# Editing a nanobody against a Deinococcus PDZ protein

The target is a PDZ domain-containing protein from Deinococcus malanensis, and the sequence used may be just one domain of it.

Target sequence: MGSESAVALPRTLAWQLYREHGGTGFEVERRGARRGGGFMVQTVTSNTPAEKAGLRWGDEIVEVNGQSVLHLSDAAMRLLLRGKVCTKLTVGVKRNGLARVQRITASRVLIRTP

Starting nanobody (VHH): QVQLVESGGGLVQAGGSLRLSCAASGFLSGIQSMAWYRQAPGKEREWVAAIYIGDGSTRYADSVKGRFTISRDNAKNTVYLQMNSLKPEDTAVYYCNVAQQVRWFVFQRYWGQGTQVTVSA

In silico complex, binder last:
Amino acid sequence: MGSESAVALPRTLAWQLYREHGGTGFEVERRGARRGGGFMVQTVTSNTPAEKAGLRWGDEIVEVNGQSVLHLSDAAMRLLLRGKVCTKLTVGVKRNGLARVQRITASRVLIRTP
Amino acid sequence: QVQLVESGGGLVQAGGSLRLSCAASGFLSGIQSMAWYRQAPGKEREWVAAIYIGDGSTRYADSVKGRFTISRDNAKNTVYLQMNSLKPEDTAVYYCNVAQQVRWFVFQRYWGQGTQVTVSA
């Protein structure tokens, strides 16, 4: 399980139970042993930009912002999915039942994880 | 809070089968999927399989596709991993995992204690 660092730390004690970052509201796991496979969407958090843009559980991400992710490490992929709040993320996904890679774009918002 | 209890591990000869169970209890609202991971000695934990609670869709890591089947008992909040055609490289501690959304943009992960699977030649 990858722990992901927050981009910035709030000052209050309560926030120290959570990490904060800019993201769109989904998590992934690599399909293959290390590299050469895409990343499977494992969660899509309700009411997030990712959900609203149509990302679905079980989609396989093969591109981010037009660039292949098949050679990225797991850590590099997770950092790539994060970014400044209000910036856009476009993922290319393979989806069961569809022949063509689907392009899904969502804006990043502030995400908290324990 | 969510508690996950794995069971069904053991010692089996190569080519054999085992069925793992993961029983979930506690406050389960907000869980979309349940997953199995494994960790062999000296290796990083790796994802094995997952099942979506909504429609029962499944996904598998390449190393186990065709040999392992994840399934769910609708009535019991229990997920199973049927492991067939076991190989020595499947030897690992197997962990059940969920991610629970507890409110908008906030979620927590829960892990079981794991169950040992040992596959002998």

Both chains are numbered sequentially, without an antibody numbering scheme. Every structure and outcome here is computed, and none is measured.

The site covers target strands bearing Glu27, Glu29, Met40, Gln42 and Thr43, along with loops bearing Arg31, Thr45 to Thr48 and Trp57. At the start, the binder's CDR2 gathers around target Trp57, CDR1 hydrogen-bonds to the strand containing Gln42, and the framework meets Glu29 and Arg31. CDR3 stretches from the target's Thr45 loop toward its C-terminus. Each candidate is made from and compared with the incumbent, the best design so far.

## 1. Tyr52Trp

Tyr52Trp sharply decreases predicted affinity. Binder Tyr52, in CDR2, rests against target Trp57, and with tryptophan in its place the complex cannot be modelled reliably. The larger double ring may not fit beside the target's own indole. The starting design remains the incumbent.

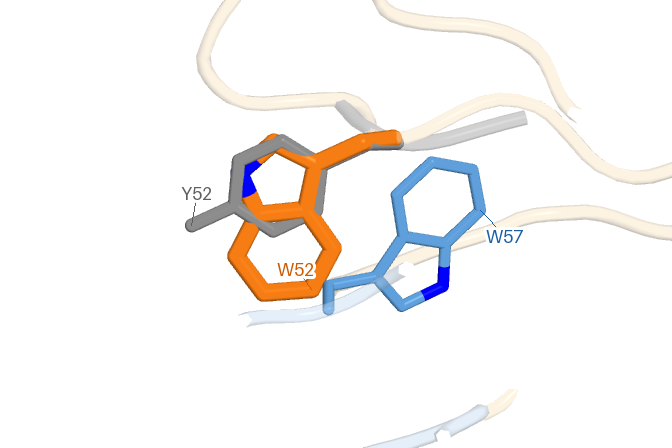
Tyr52Trp beside target Trp57, with the old side chain in gray, the new one in orange and target residues in blue. These views use one predicted model apiece and draw its polar contacts as dashes; the description keeps to bonds found in a majority of the models.

## 2. Ala50Arg + Ile51Pro

With Ala50Arg + Ile51Pro, predicted affinity decreases steeply. In CDR2, Ala50 lies against target Trp57 and Ile51 only grazes it; the candidate has no dependable binding pose. Arginine could crowd the space a methyl group filled, and proline could distort the binder's strand. Either might be responsible, and both are dropped.

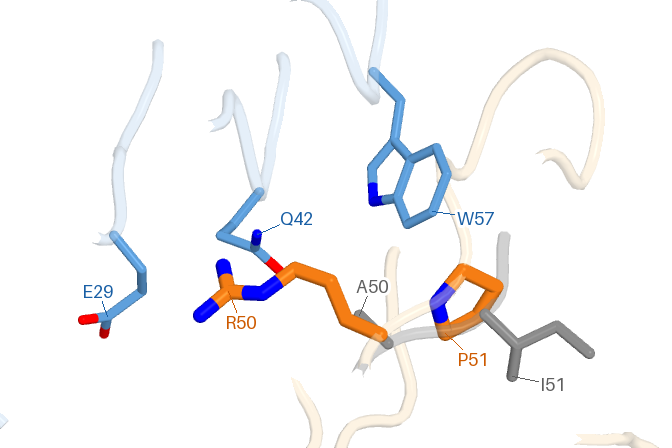
Ala50Arg + Ile51Pro laid onto the earlier pose, with target Glu29, Gln42 and Trp57.

## 3. Phe105Leu + Phe107Tyr

Phe105Leu + Phe107Tyr increases predicted affinity. Both sit in CDR3. Phe105 contacted target Thr48, Val109 and Ile111, whereas Leu105 settles against Gly25, Thr45 and Ile111. Phe107 hardly reached the target, but Tyr107 lies against Phe26, Glu27 and Thr43 and hydrogen-bonds to Thr45 and the Gly25 backbone.

The pose shifts, giving binder Trp47 a backbone hydrogen bond with target Arg31 and costing binder Tyr37 its bond to target Glu29. An aromatic ring with a polar tip plausibly suits this threonine-rich surface, although the two edits cannot be credited separately here. Both are carried forward in the new incumbent.

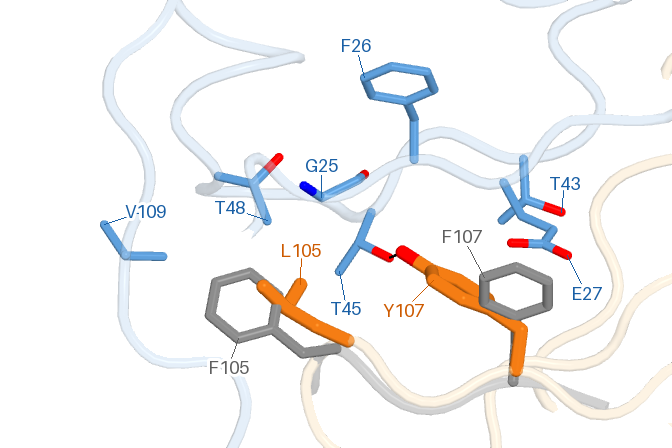
Phe105Leu + Phe107Tyr, with the old binder laid onto the new pose, among target Gly25, Phe26, Glu27, Thr43, Thr45, Thr48 and Val109.

## 4. Ile51Met + Tyr107His

A large decrease in predicted affinity follows Ile51Met + Tyr107His. Methionine, like isoleucine, only brushes target Trp57. His107 keeps the contact with target Thr43 and the hydrogen bond to Thr45 but loses Gly25, Phe26 and Glu27, and the pose moves. The smaller ring may cover too little surface, or methionine may unsettle CDR2. Neither edit is kept.

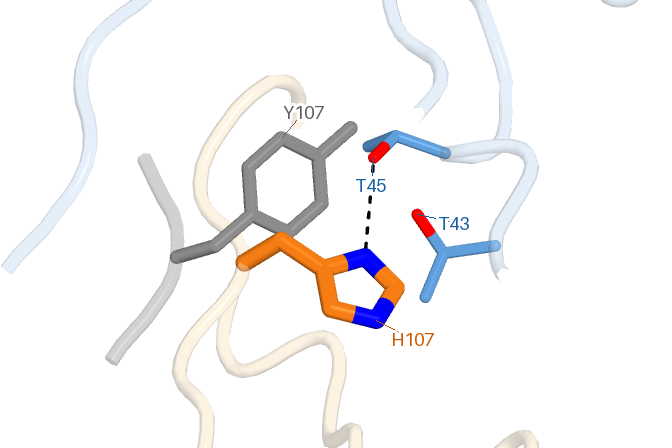
Tyr107His near target Thr43 and Thr45, with the old binder laid onto the new pose.

## 5. Arg59Gln

Arg59Gln decreases predicted affinity by a wide margin. Arg59, in CDR2, lies along target Trp57, Gly58 and Asn96 and hydrogen-bonds to the Gly58 backbone. In a shifted pose, glutamine touches Met40, Trp57 and Gly58 but loses Asn96 and the hydrogen bond. It probably lacks the reach to pack and bond at once, so arginine stays.

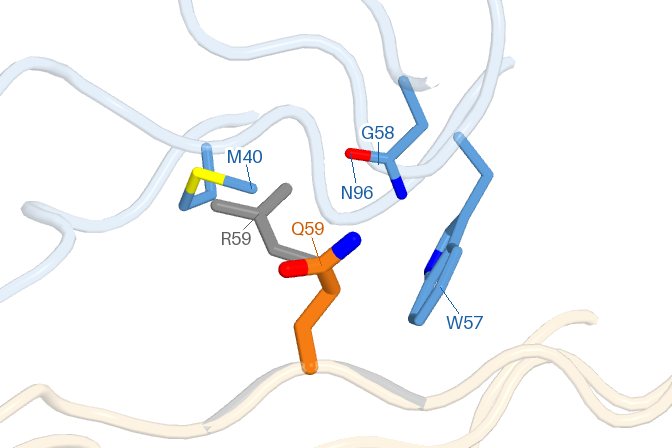
Arg59Gln near target Met40, Trp57, Gly58 and Asn96, with the old binder laid onto the new pose.

## 6. Gln32Met + Tyr107Ser

For Gln32Met + Tyr107Ser, predicted affinity decreases greatly. In CDR1, Met32 retains glutamine's contact with target Thr43 but not its hydrogen bond to the Val44 backbone. Ser107 merely skims the target, giving up the tyrosine's packing and both hydrogen bonds, and the binder repositions. Lost polar anchoring is a plausible cause, though it cannot be assigned to one edit. The incumbent stands.

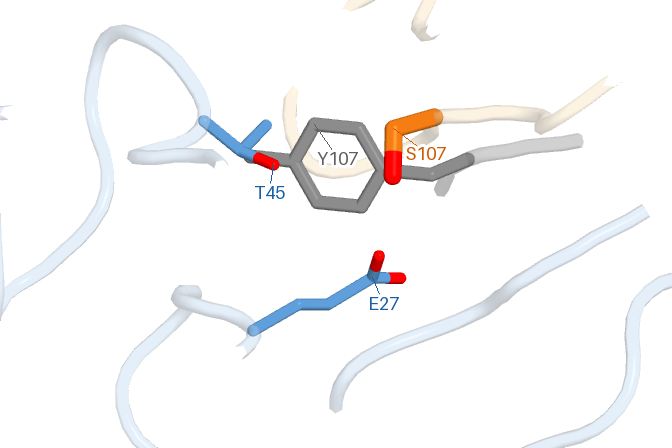
Tyr107Ser near target Glu27 and Thr45, with the old binder laid onto the new pose.

## 7. Gln32Asn + Ser33Asn

Gln32Asn + Ser33Asn brings a large decrease in predicted affinity. In the incumbent, Gln32 hydrogen-bonds to the target's Val44 backbone, and Ser33 to its Gln42 backbone and Trp57. The candidate's placement is too uncertain to read contacts from. Asparagine is shorter than glutamine and bulkier than serine, so it may miss the bonding geometry at either position. The pair is discarded.

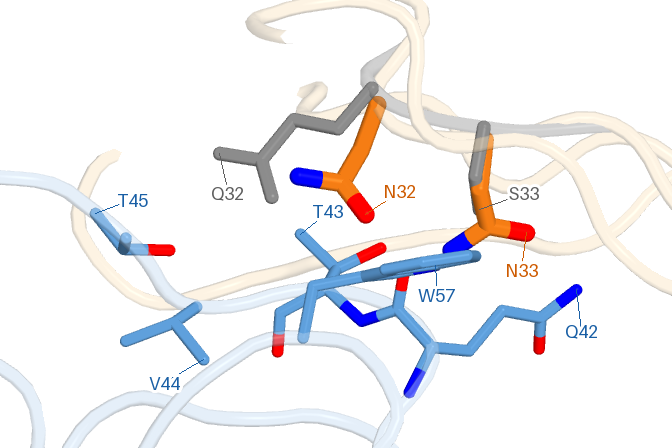
Gln32Asn + Ser33Asn laid onto the earlier pose, with target Gln42, Thr43, Val44, Thr45 and Trp57.

## 8. Arg103Asn + Tyr107Asn

Arg103Asn + Tyr107Asn leaves predicted affinity about the same. Arg103, in CDR3, has no lasting target contact, and Asn103 only grazes target Glu4. Asn107 trades the tyrosine's packing and hydrogen bonds for faint contact with target Thr43, Thr45 and Pro114.

As the pose shifts, binder Tyr37 regains its hydrogen bond to target Glu29, and binder Gln101 bonds to the target's Ser46 backbone. Those gains also appear in candidate 4, however, so the contacts do not explain this tolerance. The incumbent is retained.

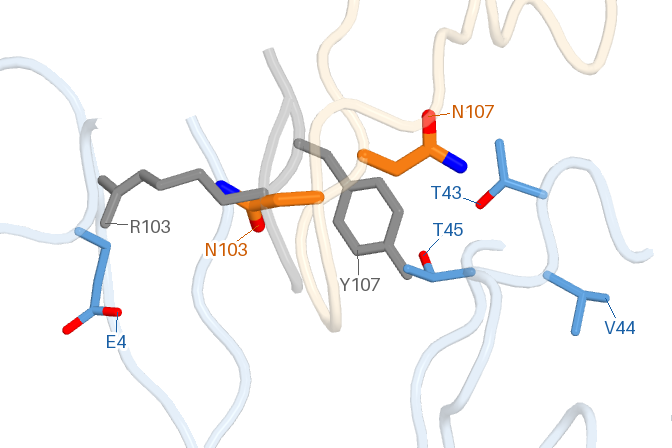
Arg103Asn + Tyr107Asn near target Glu4, Thr43, Val44 and Thr45, with the old binder laid onto the new pose.

## 9. Arg59Phe

Predicted affinity decreases heavily with Arg59Phe. No trustworthy pose emerges, and a phenyl side chain cannot make arginine's hydrogen bond to the target's Gly58 backbone. Together with glutamine, this suggests that neither polarity nor bulk alone replaces a long, positively charged hydrogen-bond donor. Arg59 is kept.

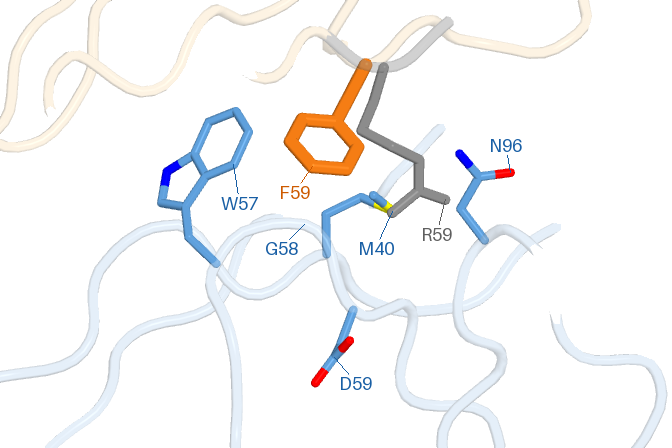
Arg59Phe beside target Met40, Trp57, Gly58, Asp59 and Asn96.

## 10. Ser33Tyr

Predicted affinity increases with Ser33Tyr. This CDR1 position gives up serine's hydrogen bonds to the target's Gln42 backbone and Trp57, and instead lays a ring against both residues. The broader packing surface seems to outweigh the lost bonds.

Elsewhere, binder Tyr37 recovers its hydrogen bond to target Glu29, binder Trp47 also meets Glu29, and binder Arg59 reaches target Met40, while Trp47 loses its backbone bond with target Arg31. This candidate becomes the incumbent, carrying Tyr33 alongside Leu105 and Tyr107.

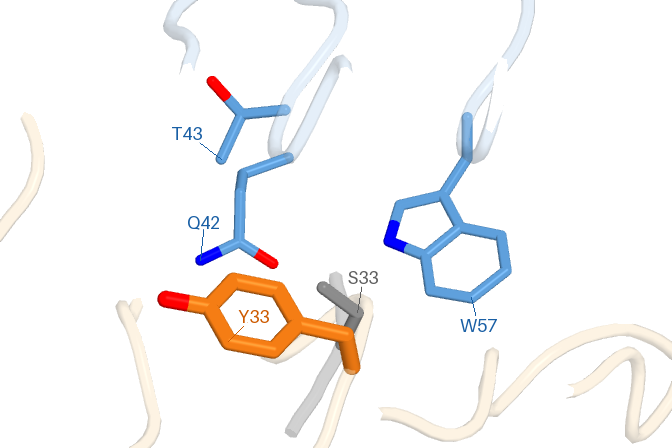
Ser33Tyr beside target Gln42, Thr43 and Trp57.

## 11. Trp104Arg

Trp104Arg causes a steep decrease in predicted affinity. Trp104, in CDR3, covers target Thr45 and Thr48 and hydrogen-bonds to the Ser46 backbone. With arginine, the binder has no well-defined position. A flexible, charged chain is probably a poor substitute for a flat ring on this uncharged loop, and tryptophan stays.

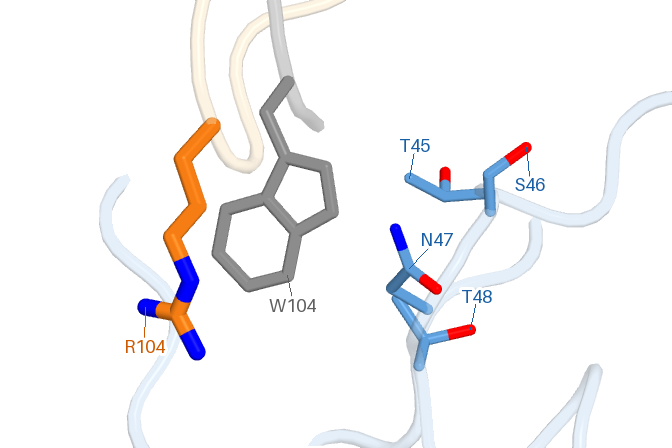
Trp104Arg beside target Thr45, Ser46, Asn47 and Thr48.

## 12. Tyr33Trp + Ser57Trp

With Tyr33Trp + Ser57Trp, predicted affinity decreases sharply. Binder Tyr33 and binder Ser57, in CDR2, both touch target Trp57, and enlarging them together leaves the pose unresolved. Two added indoles may overcrowd that residue, though one alone could be the cause. Neither is carried forward.

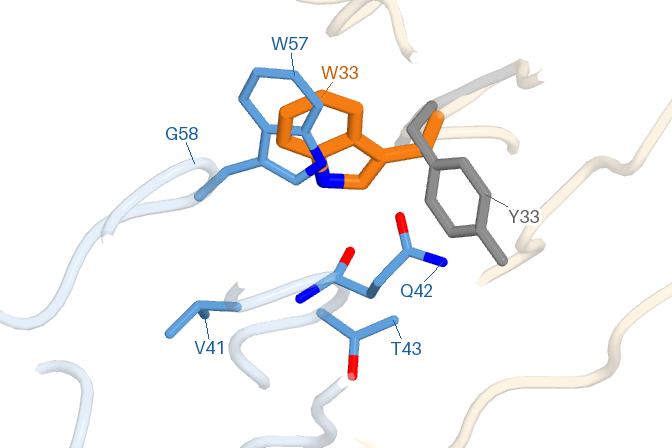
Tyr33Trp laid onto the earlier pose, with target Val41, Gln42, Thr43, Trp57 and Gly58.

## 13. Ser57Lys

Ser57Lys greatly decreases predicted affinity. The binder's small serine fits against target Trp57, while the lysine variant cannot be placed with confidence. As with tryptophan here, limited room is a possible reason, and a positive charge close to binder Arg59 may add to the cost. Serine remains.

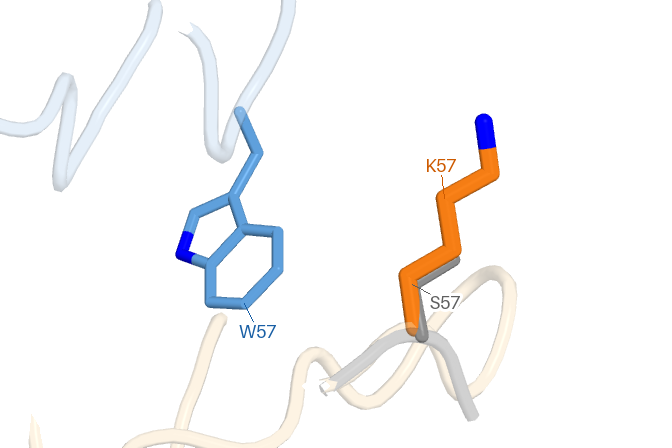
Ser57Lys laid onto the earlier pose, with target Trp57.

## 14. Ile51Leu

Ile51Leu produces a large decrease in predicted affinity. Ile51 makes only marginal contact with target Trp57, yet its isomer yields no reliable complex, so the contacts do not explain the result. All three replacements tried here lack isoleucine's β-branch, which may help hold CDR2 in shape, although only leucine is tried alone. The incumbent is unchanged.

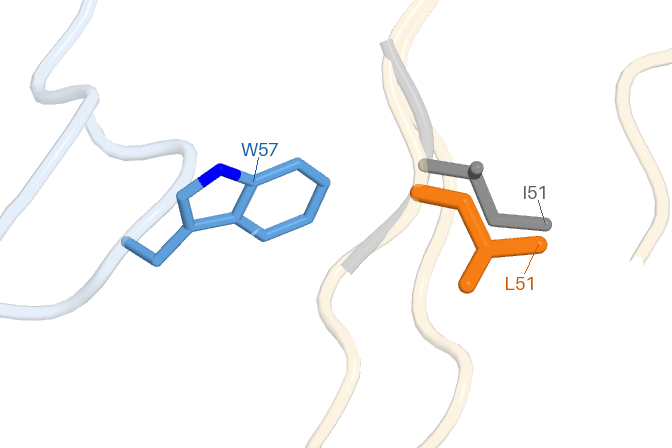
Ile51Leu near target Trp57.

## 15. Arg109Val

Predicted affinity decreases substantially with Arg109Val. Binder Arg109, in CDR3, pairs with target Glu27 in the starting design and with Glu29 in the incumbent. Valine can form neither salt bridge, and the pose becomes uncertain. This acidic strand appears to favor a long cationic partner, so arginine is retained.

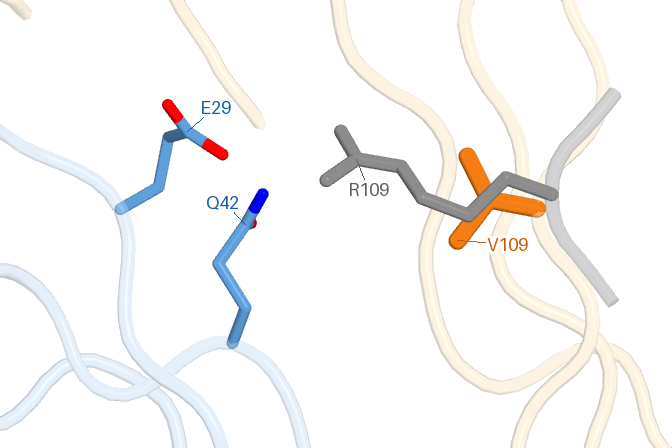
Arg109Val laid onto the earlier pose, with target Glu29 and Gln42.

## 16. Tyr107Phe

Restoring the original residue with Tyr107Phe strongly decreases predicted affinity. The ring still rests on target Thr43, but the hydrogen bond to Thr45 is gone, and binder Arg109 switches from target Glu29 to Glu27.

Only a hydroxyl is removed, so that group appears to matter in this design. Its bond is not the whole explanation: the His107 candidate keeps a Thr45 bond and fares much worse, while the Asn107 candidate lacks one and holds level, each with a second edit and a shifted pose. Tyrosine stays.

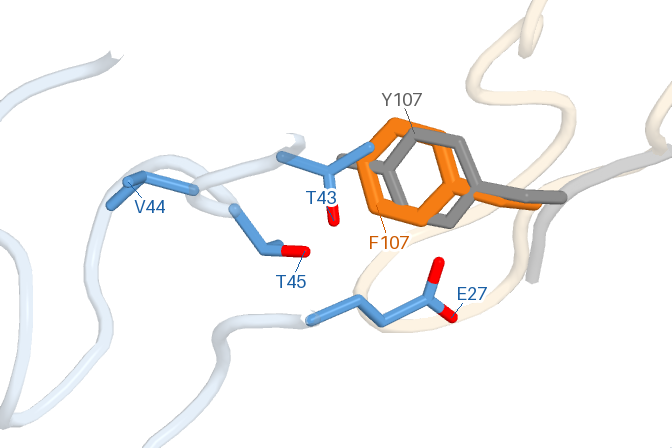
Tyr107Phe beside target Glu27, Thr43, Val44 and Thr45.

## The resulting design

The best design overall is candidate 10, which differs from the start by Ser33Tyr + Phe105Leu + Phe107Tyr. Its predicted affinity is far higher than the starting nanobody's, and its modelled interface carries moderate confidence.

Final sequence: QVQLVESGGGLVQAGGSLRLSCAASGFLSGIQYMAWYRQAPGKEREWVAAIYIGDGSTRYADSVKGRFTISRDNAKNTVYLQMNSLKPEDTAVYYCNVAQQVRWLVYQRYWGQGTQVTVSA

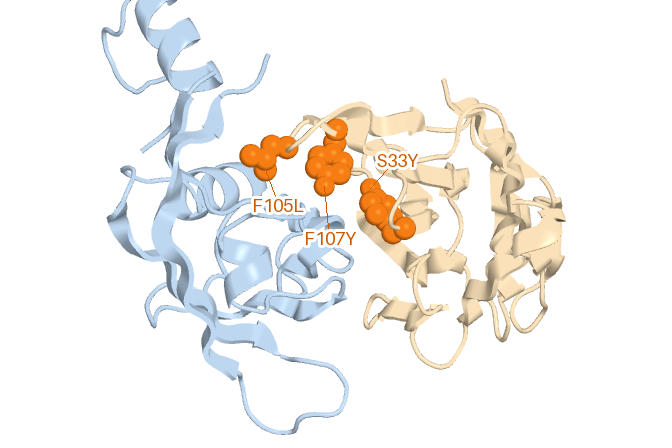
The whole final complex, with the target in pale blue, the binder in pale orange and side chains that differ from the start as orange spheres.

## What this target wants from a binder

Around target Trp57, the predictions favor a close-fitting cluster: binder Tyr33 and Tyr52, small Ala50 and Ser57, and Arg59 reaching the target's Gly58 backbone. Ile51 is favored despite its slight contact.

At the target's Thr43 to Thr48 stretch, they favor rings that also hydrogen-bond, namely binder Trp104 and Tyr107. Leu105 provides nonpolar contact with target Ile111, and Gln32 bonds to the target's Val44 backbone, though neither is edited alone.

Target Glu29 is best met by a positive side chain at binder position 109. Framework Tyr37, Trp47 and Asp62 support the interface around target Glu29 and Arg31, but no edit tests them.

The predictions argue against enlarging the CDR2 residues beside target Trp57, replacing Arg59, Trp104 or Arg109, and removing the Tyr107 hydroxyl. They also caution that a chemically modest edit can be costly, even where a residue scarcely meets the target.